# Reading a nanobody interface on a family 25 glycosyltransferase

The surface covered by this nanobody is made of a helical face, the edge of a strand and some neighboring loops. It mixes hydrophobic side chains with charged ones, and it belongs to a glycosyltransferase family 25 protein from Gammaproteobacteria. All the structures and outcomes described here come from computation, and none has been measured.

Target sequence: MRNLKSIYILSVKGSPRQANFKTFPFKYSFFYAISLDQLDVFDDDASFNKYKRIVRNTEKSCTLSHISIAKDFLGKNHDWLIILEDDAVIVGDFEKLLSSLDNHKFNRPTALIIGHSKTDPRFSIVQRLKQPLYNPFYIGDFRFGKKEVNYIGTVSYILNYPAAQILAKMDRPYWVADDWIEIEKKGINVFHIEENIIYENLDGVSSTGNKVYIRHDIYKKPISNIMSIIYHQVKFFLKEKCHF

Starting nanobody: QVQLVESGGGLVQAGGSLRLSCAVSGRTAFLRALGWFRQAPGKEREFVAGINTNNGETYVADSAKGRFTISRDNAKNSVYLQMDSLKPEDTALYYCAAGPYSSEEKIYNPSGWDYWGQGTQVTVSS

A model of the two together, with the target as the first chain:
């Protein structure tokens, strides 16, 4: 019994980035970002109360677009929703991961984060040491688990049907799209892949306009990175080996 | 929270043309499909044409292929049904509809559509 999968690529209508998917060997649909003149469903008051800032219109469009993909996915009645942003760069074995989902079932609403927007793949080891994987499990050959992180982007992730139902029911969203902690509060069990297989292309300003050359910051603060690694590895050891 | 208002119906001779319009208003961000259904007296409501609001793909019932064209004006937030080569069997009450699904499994089925207009009568005389 095969699990049916829907792959959506979130893009902007007319974007040249769509050409990057001409040779993509999987069946997929482009989904075009929610227009900036359709943002009135976003709950500005609740958002301000949570973040204590005015969320940008591109951030609202991103949240609404991901929710809209979940709503569209429900109409297909498939088992797995896979989302990529149009600047996704696949560096791992995406085909093998998708095949591994055929043999796995989650009873609870589940999100599997398989990409990272805010790091250079050349320094992925530094990020993995700073973000250790708690309570690990396998889907095929891929390790997943919990990470103590938030705001790592939405460049690629996977939802099972119950998780998509939770997002699709949200008529007045107020959170930024990569607020994964807030998404967990909605009842979606969020897991992270240990070694990301998808990264965001960092060759310019992100779709939200926020991105600074993150790889430059890593180069500029080597002592801070070493200190952060030590801290997180000690904390990981205490939690995993000593159950603190 | 979504309102649909049809216009453009009327009486037309067989072989003639008619253009239906539907003004769409309200909170439309989560709509995935706009379209037209029709209902003749004593018959069930049947799909005529639909359009995916995200990517612009169109769907036309077999009975209308080659004769009817659906289009959308994003700036006016309106959807149109151009009906050419009209036949007496096209006589029906035509409804504009909007819904959350654009998949082929859902778009042809009235149950996949959440919002409906009041309808505009099209009568094709022989």
């Amino acid at each position: 019994m095969r699990n049916l999968k829907s792959i959506y690529i979130l893009s902007v209508k007319g974007s040249p980035r769509q050409a990057n998917f001409k040779t993509f060997p999987f069946k997929y649909s482009f989904f075009y970002a929610i227009s900036l003149d359709q943002l009135d469903v976003f709950d500005d008051d609740a958002s301000f109360n949570k973040y204590k800032r005015i969320v940008r219109n591109t951030e609202k469009s991103c949240t609404l677009s991901h929710i809209s993909i979940a709503k569209d996915f429900l109409g297909k009645n498939h088992d797995w929703l896979i989302i990529l942003e149009d600047d996704a760069v696949i560096v791992g074995d995406f085909e093998k991961l998708l095949s591994s989902l055929d043999n796995h079932k989650f009873n609870r609403p589940t999100a599997l984060i398989i990409g990272h927007s805010k790091t250079d793949p050349r320094f992925s080891i530094v990020q993995r040491l700073k973000q250790p994987l708690y309570n690990p499990f396998y889907i095929g050959d891929f390790r997943f688990g919990k990470k103590e992180v938030n705001y790592i982007g939405t460049v690629s992730y996977i939802l099972n049907y119950p998780a998509a139902q939770i997002l699709a029911k949200m008529d007045r969203p107020y959170w930024v799209a990569d607020d994964w902690i807030e998404i967990e509060k909605k009842g979606i069990n969020v897991f992270h892949i240990e070694e990301n297989i998808i990264y965001e292309n960092l060759d310019g300003v992100s779709s939200t306009g926020n991105k600074v050359y993150i790889r430059h910051d890593i180069y500029k603060k080597p002592i801070s990175n070493i200190m952060s690694i030590i801290y997180h590895q000690v904390k990981f050891f205490l939690k995993e080996k000593c159950h603190f | 929270q979504v309102q649909l208002v049809e216009s453009g119906g009327g009486l037309v001779q067989a072989g003639g043309s008619l253009r239906l319009s539907c003004a769409v208003s309200g909170r439309t961000a989560f709509l995935r499909a706009l379209g037209w259904f029709r209902q003749a007296p004593g018959k069930e409501r049947e799909f005529v044409a639909g359009i995916n609001t995200n990517n612009g793909e169109t769907y036309v019932a077999d009975s209308a292929k080659g004769r009817f064209t659906i289009s959308r004006d994003n700036a006016k937030n309106s959807v149109y049904l151009q009906m050419d080569s009209l036949k007496p069997e096209d006589t029906a009450l035509y409804y504009c509809a909007a819904g959350p699904y654009s998949s082929e499994e859902k778009i042809y089925n009235p149950s996949g559509w959440d919002y409906w207009g009041q309808g505009t009568q099209v009568t094709v005389s022989s």

Residues are numbered sequentially along each chain, with no antibody numbering scheme. The target's helical face runs from L64 to K76, its strand carries F30, F31 and Y32, and its loops supply Q38, D40, V41 and M170 to P173. Each mutant is built on the incumbent, the best design so far, and compared with it.

## CDR1 and its neighbors at the helix and loops

The first mutant is F30Y. The binder's F30, in CDR1, nestles among target V41, L64, I67, S68, K71, D171 and P173. Predicted affinity falls sharply, and the starting design stays. The mutant has no reliable modelled position on the target. Tyrosine adds only a hydroxyl, so the likely problem is a lack of room or of a hydrogen-bond partner in this largely nonpolar pocket.

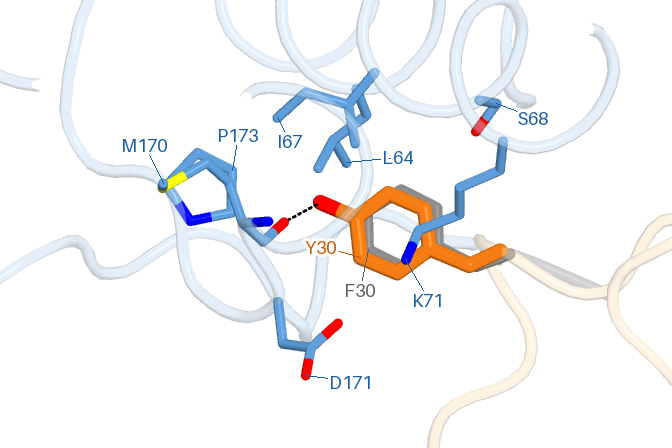
F30Y beside target L64, I67, S68, K71, M170, D171 and P173, with the old side chain gray, the new one orange and target residues blue. Throughout, dashed lines are the polar contacts of just the one model drawn; the text goes by what most predictions agree on, which may be fewer bonds.

R27E reverses a charge in CDR1, where the binder's arginine lies against target V41 and R172, close to the latter's positive charge. The change is computed to be strongly unfavorable and is dropped. No dependable pose emerges. Although glutamate could in principle pair with R172, it may be repelled by nearby target D40, and it has less length to pack with.

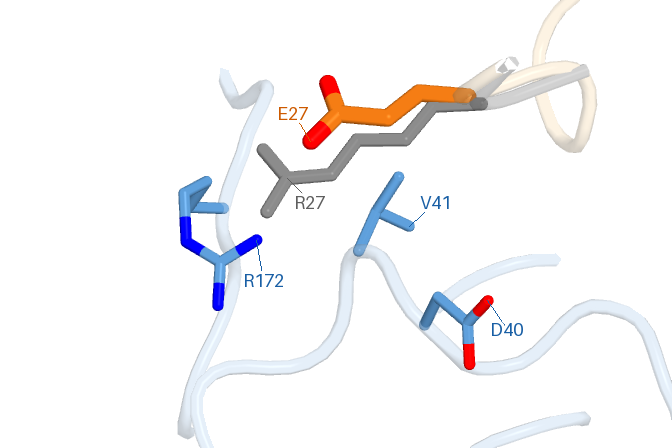
R27E with target D40, V41 and R172.

The next mutant combines F30L with P100Y. The binder's F30 occupies the pocket around target L64 and I67, while P100, in CDR3, only grazes target K71 and D72. The pair ranks far lower and is discarded. Its placement is uncertain, and this result cannot separate the loss of an aromatic ring from the replacement of a rigid proline.

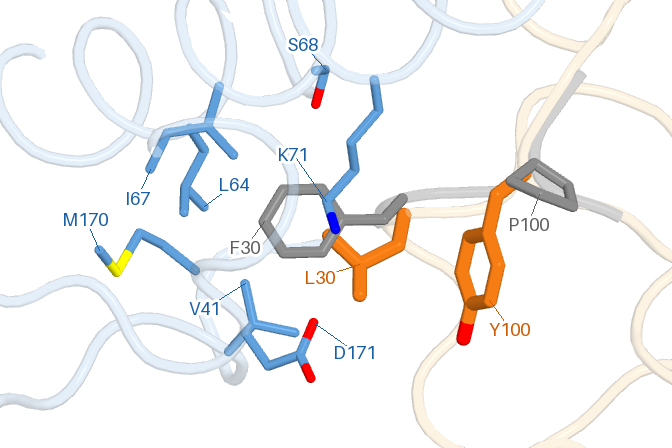
The F30L and P100Y mutant, laid onto the earlier design's pose, with target V41, L64, I67, S68, K71, M170 and D171.

R27K and N54I also come together. The binder's R27 rests on target V41 and R172; N54, in CDR2, rests on target F31 and Y32 and hydrogen-bonds to the Y32 backbone. The modelled interface deteriorates badly, so neither change is kept. There is no trustworthy pose to inspect. Lysine preserves the positive charge, whereas isoleucine cannot make the side-chain hydrogen bond, but either change could be responsible.

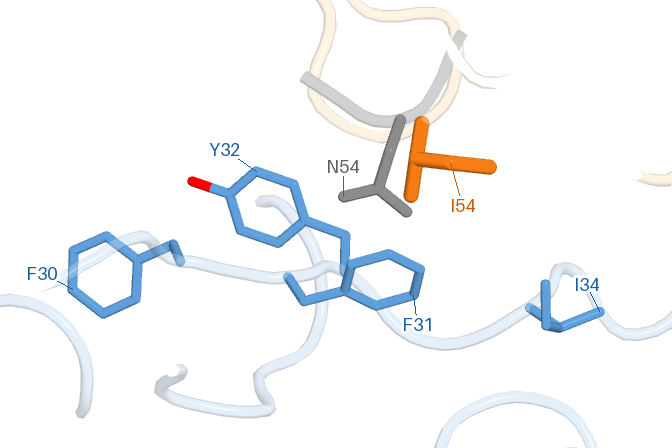
N54I with target F30, F31, Y32 and I34.

Now F30L is made alone, replacing the ring that touches target V41, L64, I67 and their neighbors. Predicted affinity drops steeply, and the incumbent holds. Again the binder cannot be placed with confidence. F30L is thus enough to cause a large loss without P100Y. Leucine is hydrophobic but smaller and branched, which suggests that the pocket selects for the size and flat shape of phenylalanine.

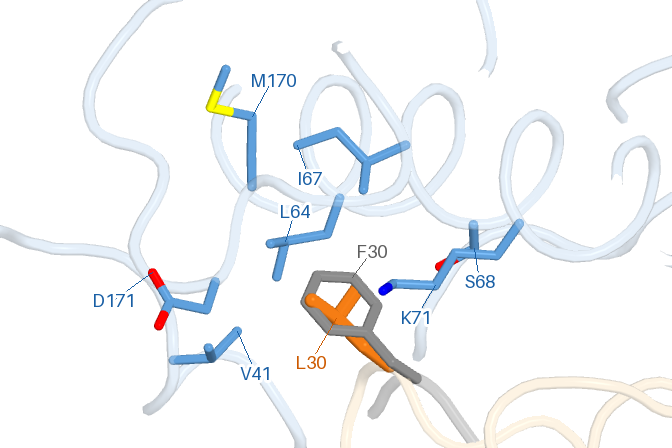
F30L with target V41, L64, I67, S68, K71, M170 and D171.

R27I puts a neutral side chain where the binder's arginine meets target V41 and R172. This mutant ranks lower, though by less than R27E, and is set aside. Its pose is unresolved too. Removing the apparent repulsion from R172 brings no benefit, perhaps because arginine's reach and its charge near target D40 matter more.

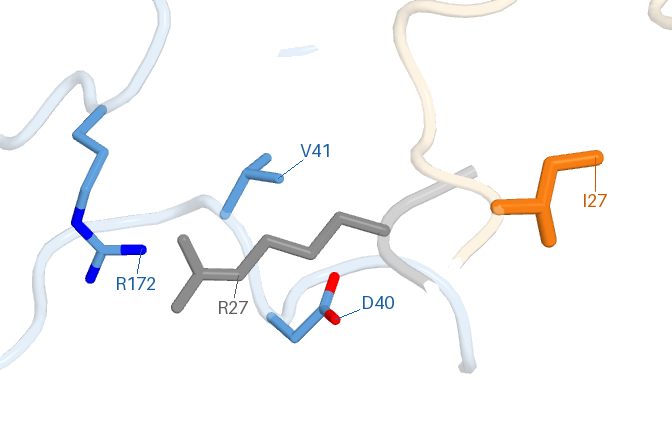
R27I with target D40, V41 and R172.

## CDR1 and CDR3 along the helical face

R32L and Y101L change two loops at once. The binder's R32, in CDR1, lies against target F31 and D72, and Y101, in CDR3, covers target L74 and G75. Predicted affinity rises greatly, making this double mutant the incumbent. L32 touches target F31 and S68, while L101 just brushes D72. A compact hydrophobic residue may suit the space beside F31 better than a long charged one, but this comparison alone cannot divide the credit.

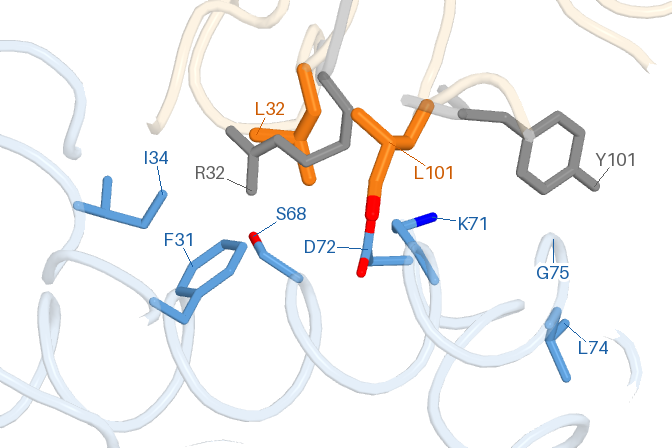
R32L and Y101L with target F31, I34, S68, K71, D72, L74 and G75.

F30Y is tested on this new background, where the binder's F30 contacts target V41, L64, I67, K71, D171 and P173. It ranks far below the incumbent and is not retained. This time there is a pose to read: Y30 keeps the pocket contacts except the one with P173. Elsewhere, binder R27 loses target D40 and binder S103 no longer rests on G75. The hydroxyl plausibly disturbs how the ring sits, shifting the rest of the interface with it.

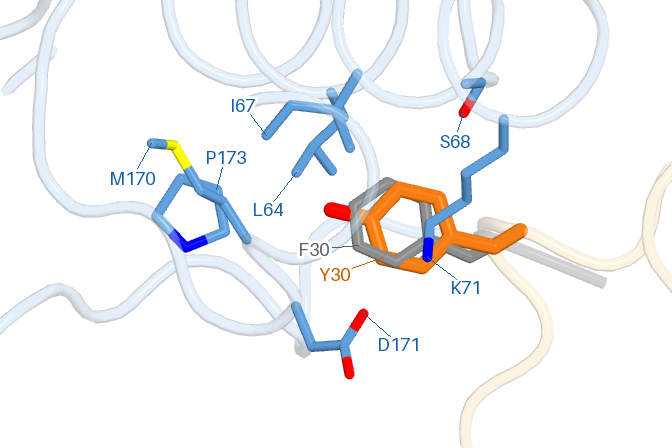
F30Y with target L64, I67, S68, K71, M170, D171 and P173.

## CDR3 around its contact patch

W113Y alters a CDR3 residue that has no persistent contact with the target. The modelled interface improves, and the change joins R32L and Y101L in the incumbent. Y113 also stays off the target. Binder F30 gains contact with target S68, while binder S103 gives up both its packing against G75 and its hydrogen bond to that residue's backbone. These shifts do not clearly explain the gain, which may come indirectly from the way CDR3 folds.

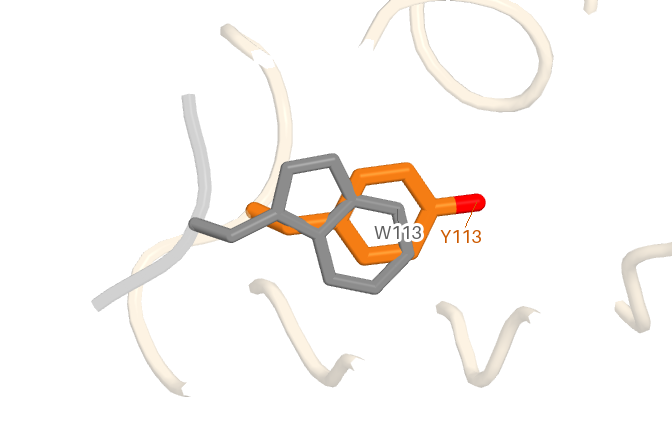
W113Y, with no target residue close enough to be drawn.

G99S adds a small polar side chain at another CDR3 position with no lasting target contact. The ranking is essentially unchanged, and glycine stays. S99 makes no steady contact either, and binder R27 loses its packing against target D40. Serine seems to be tolerated here, and that D40 contact appears dispensable by itself.

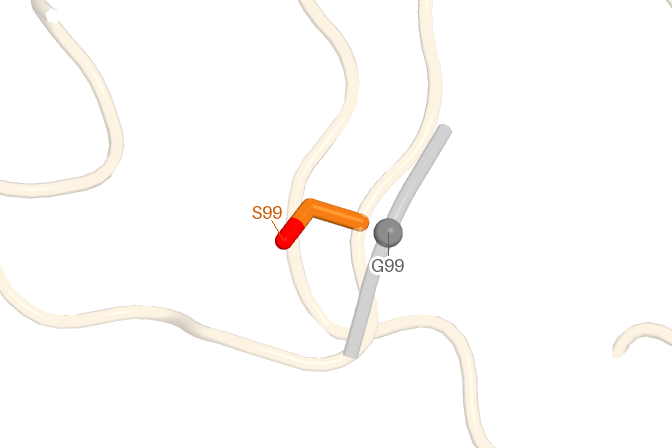
G99S, with no target residue near enough to be shown.

L101Y restores the original CDR3 residue at a point where the incumbent's leucine touches target D72 and G75. The change is computed to be favorable and is carried forward with R32L and W113Y. Y101 spreads across target K71, D72, L74 and G75, so its broad ring probably covers the helix better than leucine does. This also suggests that R32L drove the earlier double mutant's gain, although the two backgrounds differ at position 113.

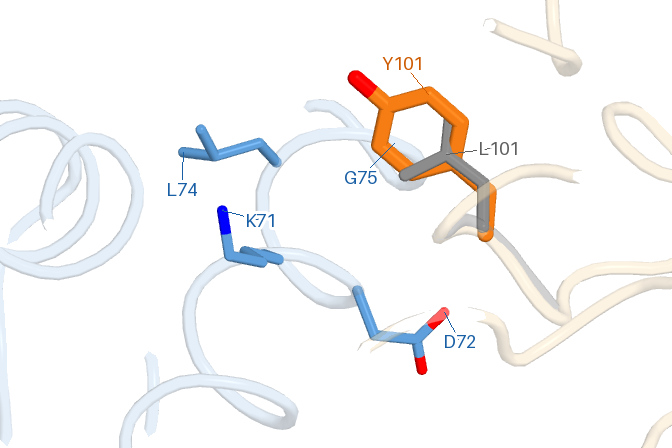
L101Y with target K71, D72, L74 and G75.

## CDR1 and CDR3 at Q38 and the helix

T28K is paired with Y101H. The binder's T28, in CDR1, hydrogen-bonds to target Q38 through both backbone and side chain, and Y101 lies over target K71, D72, L74 and G75. Predicted affinity falls, leaving the incumbent in place. K28 makes only glancing contact with Q38. H101 keeps L74 and G75 and forms a hydrogen bond to the K71 backbone, but loses D72. The missing Q38 bonds, the smaller ring or both could account for the decline.

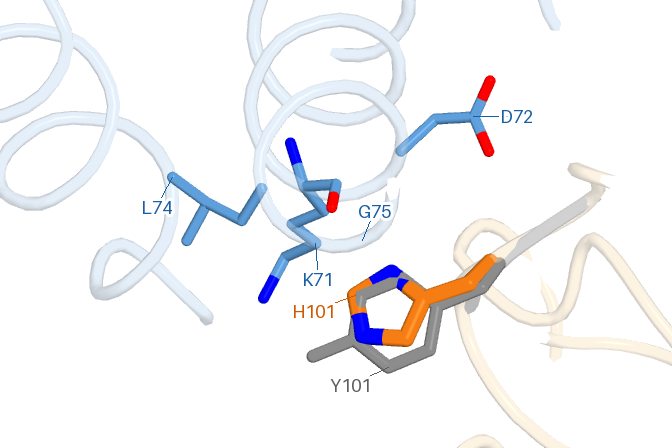
Y101H with target K71, D72, L74 and G75.

## CDR2 at the strand edge

N54I is now made by itself. The binder's N54 sits against target F31 and Y32, with its hydrogen bond to the Y32 backbone. The result is computed to be highly unfavorable, and asparagine remains. No reliable pose is found. A nonpolar side chain would leave that backbone group without its partner. N54I could therefore explain the earlier loss with R27K, whose own effect remains unknown.

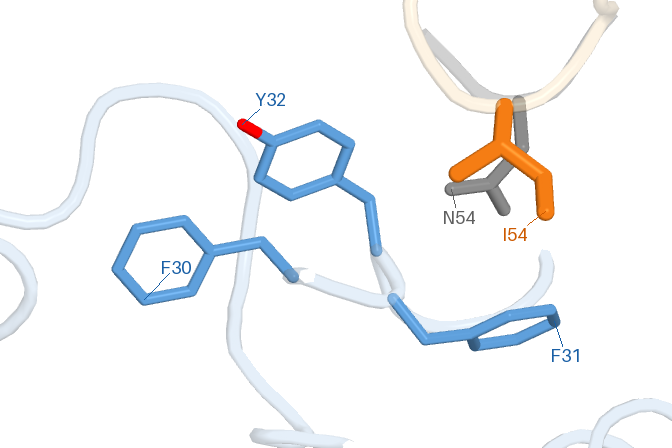
The N54I mutant, laid onto the earlier design's pose, with target F30, F31 and Y32.

N54Y places an aromatic ring at the same position, replacing the amide that meets target F31 and the Y32 backbone. The mutant ranks much lower and is not adopted. It too lacks a well-defined placement. Tyrosine can form hydrogen bonds, but its hydroxyl lies much farther out than asparagine's amide. Together, the two replacements suggest that the strand edge needs a short polar side chain, even with aromatic neighbors.

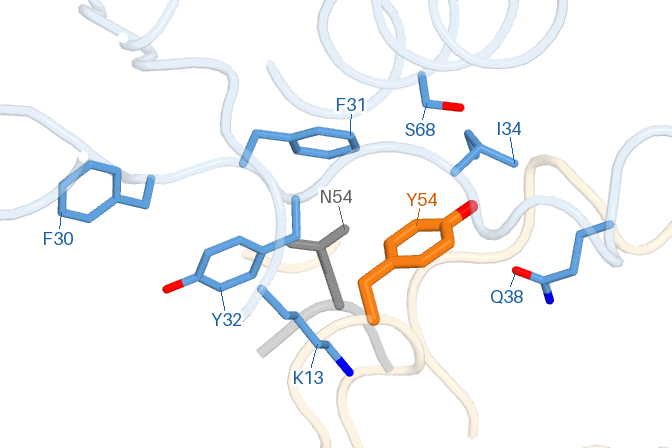
N54Y with target K13, F30, F31, Y32, I34, Q38 and S68.

## The resulting interface

The best design overall is the incumbent produced by L101Y, which differs from the start only by R32L and W113Y. It ranks far higher than the starting nanobody, and its interface is predicted with confidence.

Final nanobody: QVQLVESGGGLVQAGGSLRLSCAVSGRTAFLLALGWFRQAPGKEREFVAGINTNNGETYVADSAKGRFTISRDNAKNSVYLQMDSLKPEDTALYYCAAGPYSSEEKIYNPSGYDYWGQGTQVTVSS

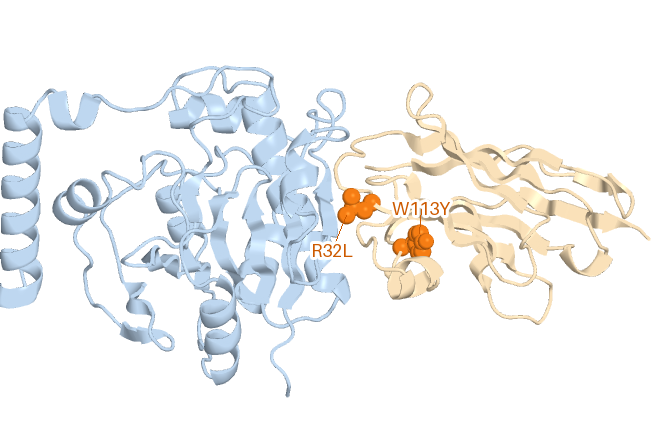
The whole final complex, with the target pale blue, the binder pale orange and the side chains that differ from the start as orange spheres.

On the binder, the predictions favor phenylalanine at 30 for the pocket around target V41, L64 and I67, and asparagine at 54 for the backbone of target Y32. They favor tyrosine at 101 across the helix from K71 to G75 and, by inference, leucine at 32 beside target F31. Arginine at 27 outranks glutamate and isoleucine despite its proximity to target R172. Away from the contact surface, tyrosine is preferred to tryptophan at 113.

Binder T28 and S102 supply hydrogen bonds to target Q38 and D72, respectively, and are reasonable to keep, though neither is tested alone. The predictions argue most strongly against adding a hydroxyl or removing the ring at binder position 30, placing a negative charge at 27, or exchanging the small amide at 54 for a hydrophobic or bulky side chain.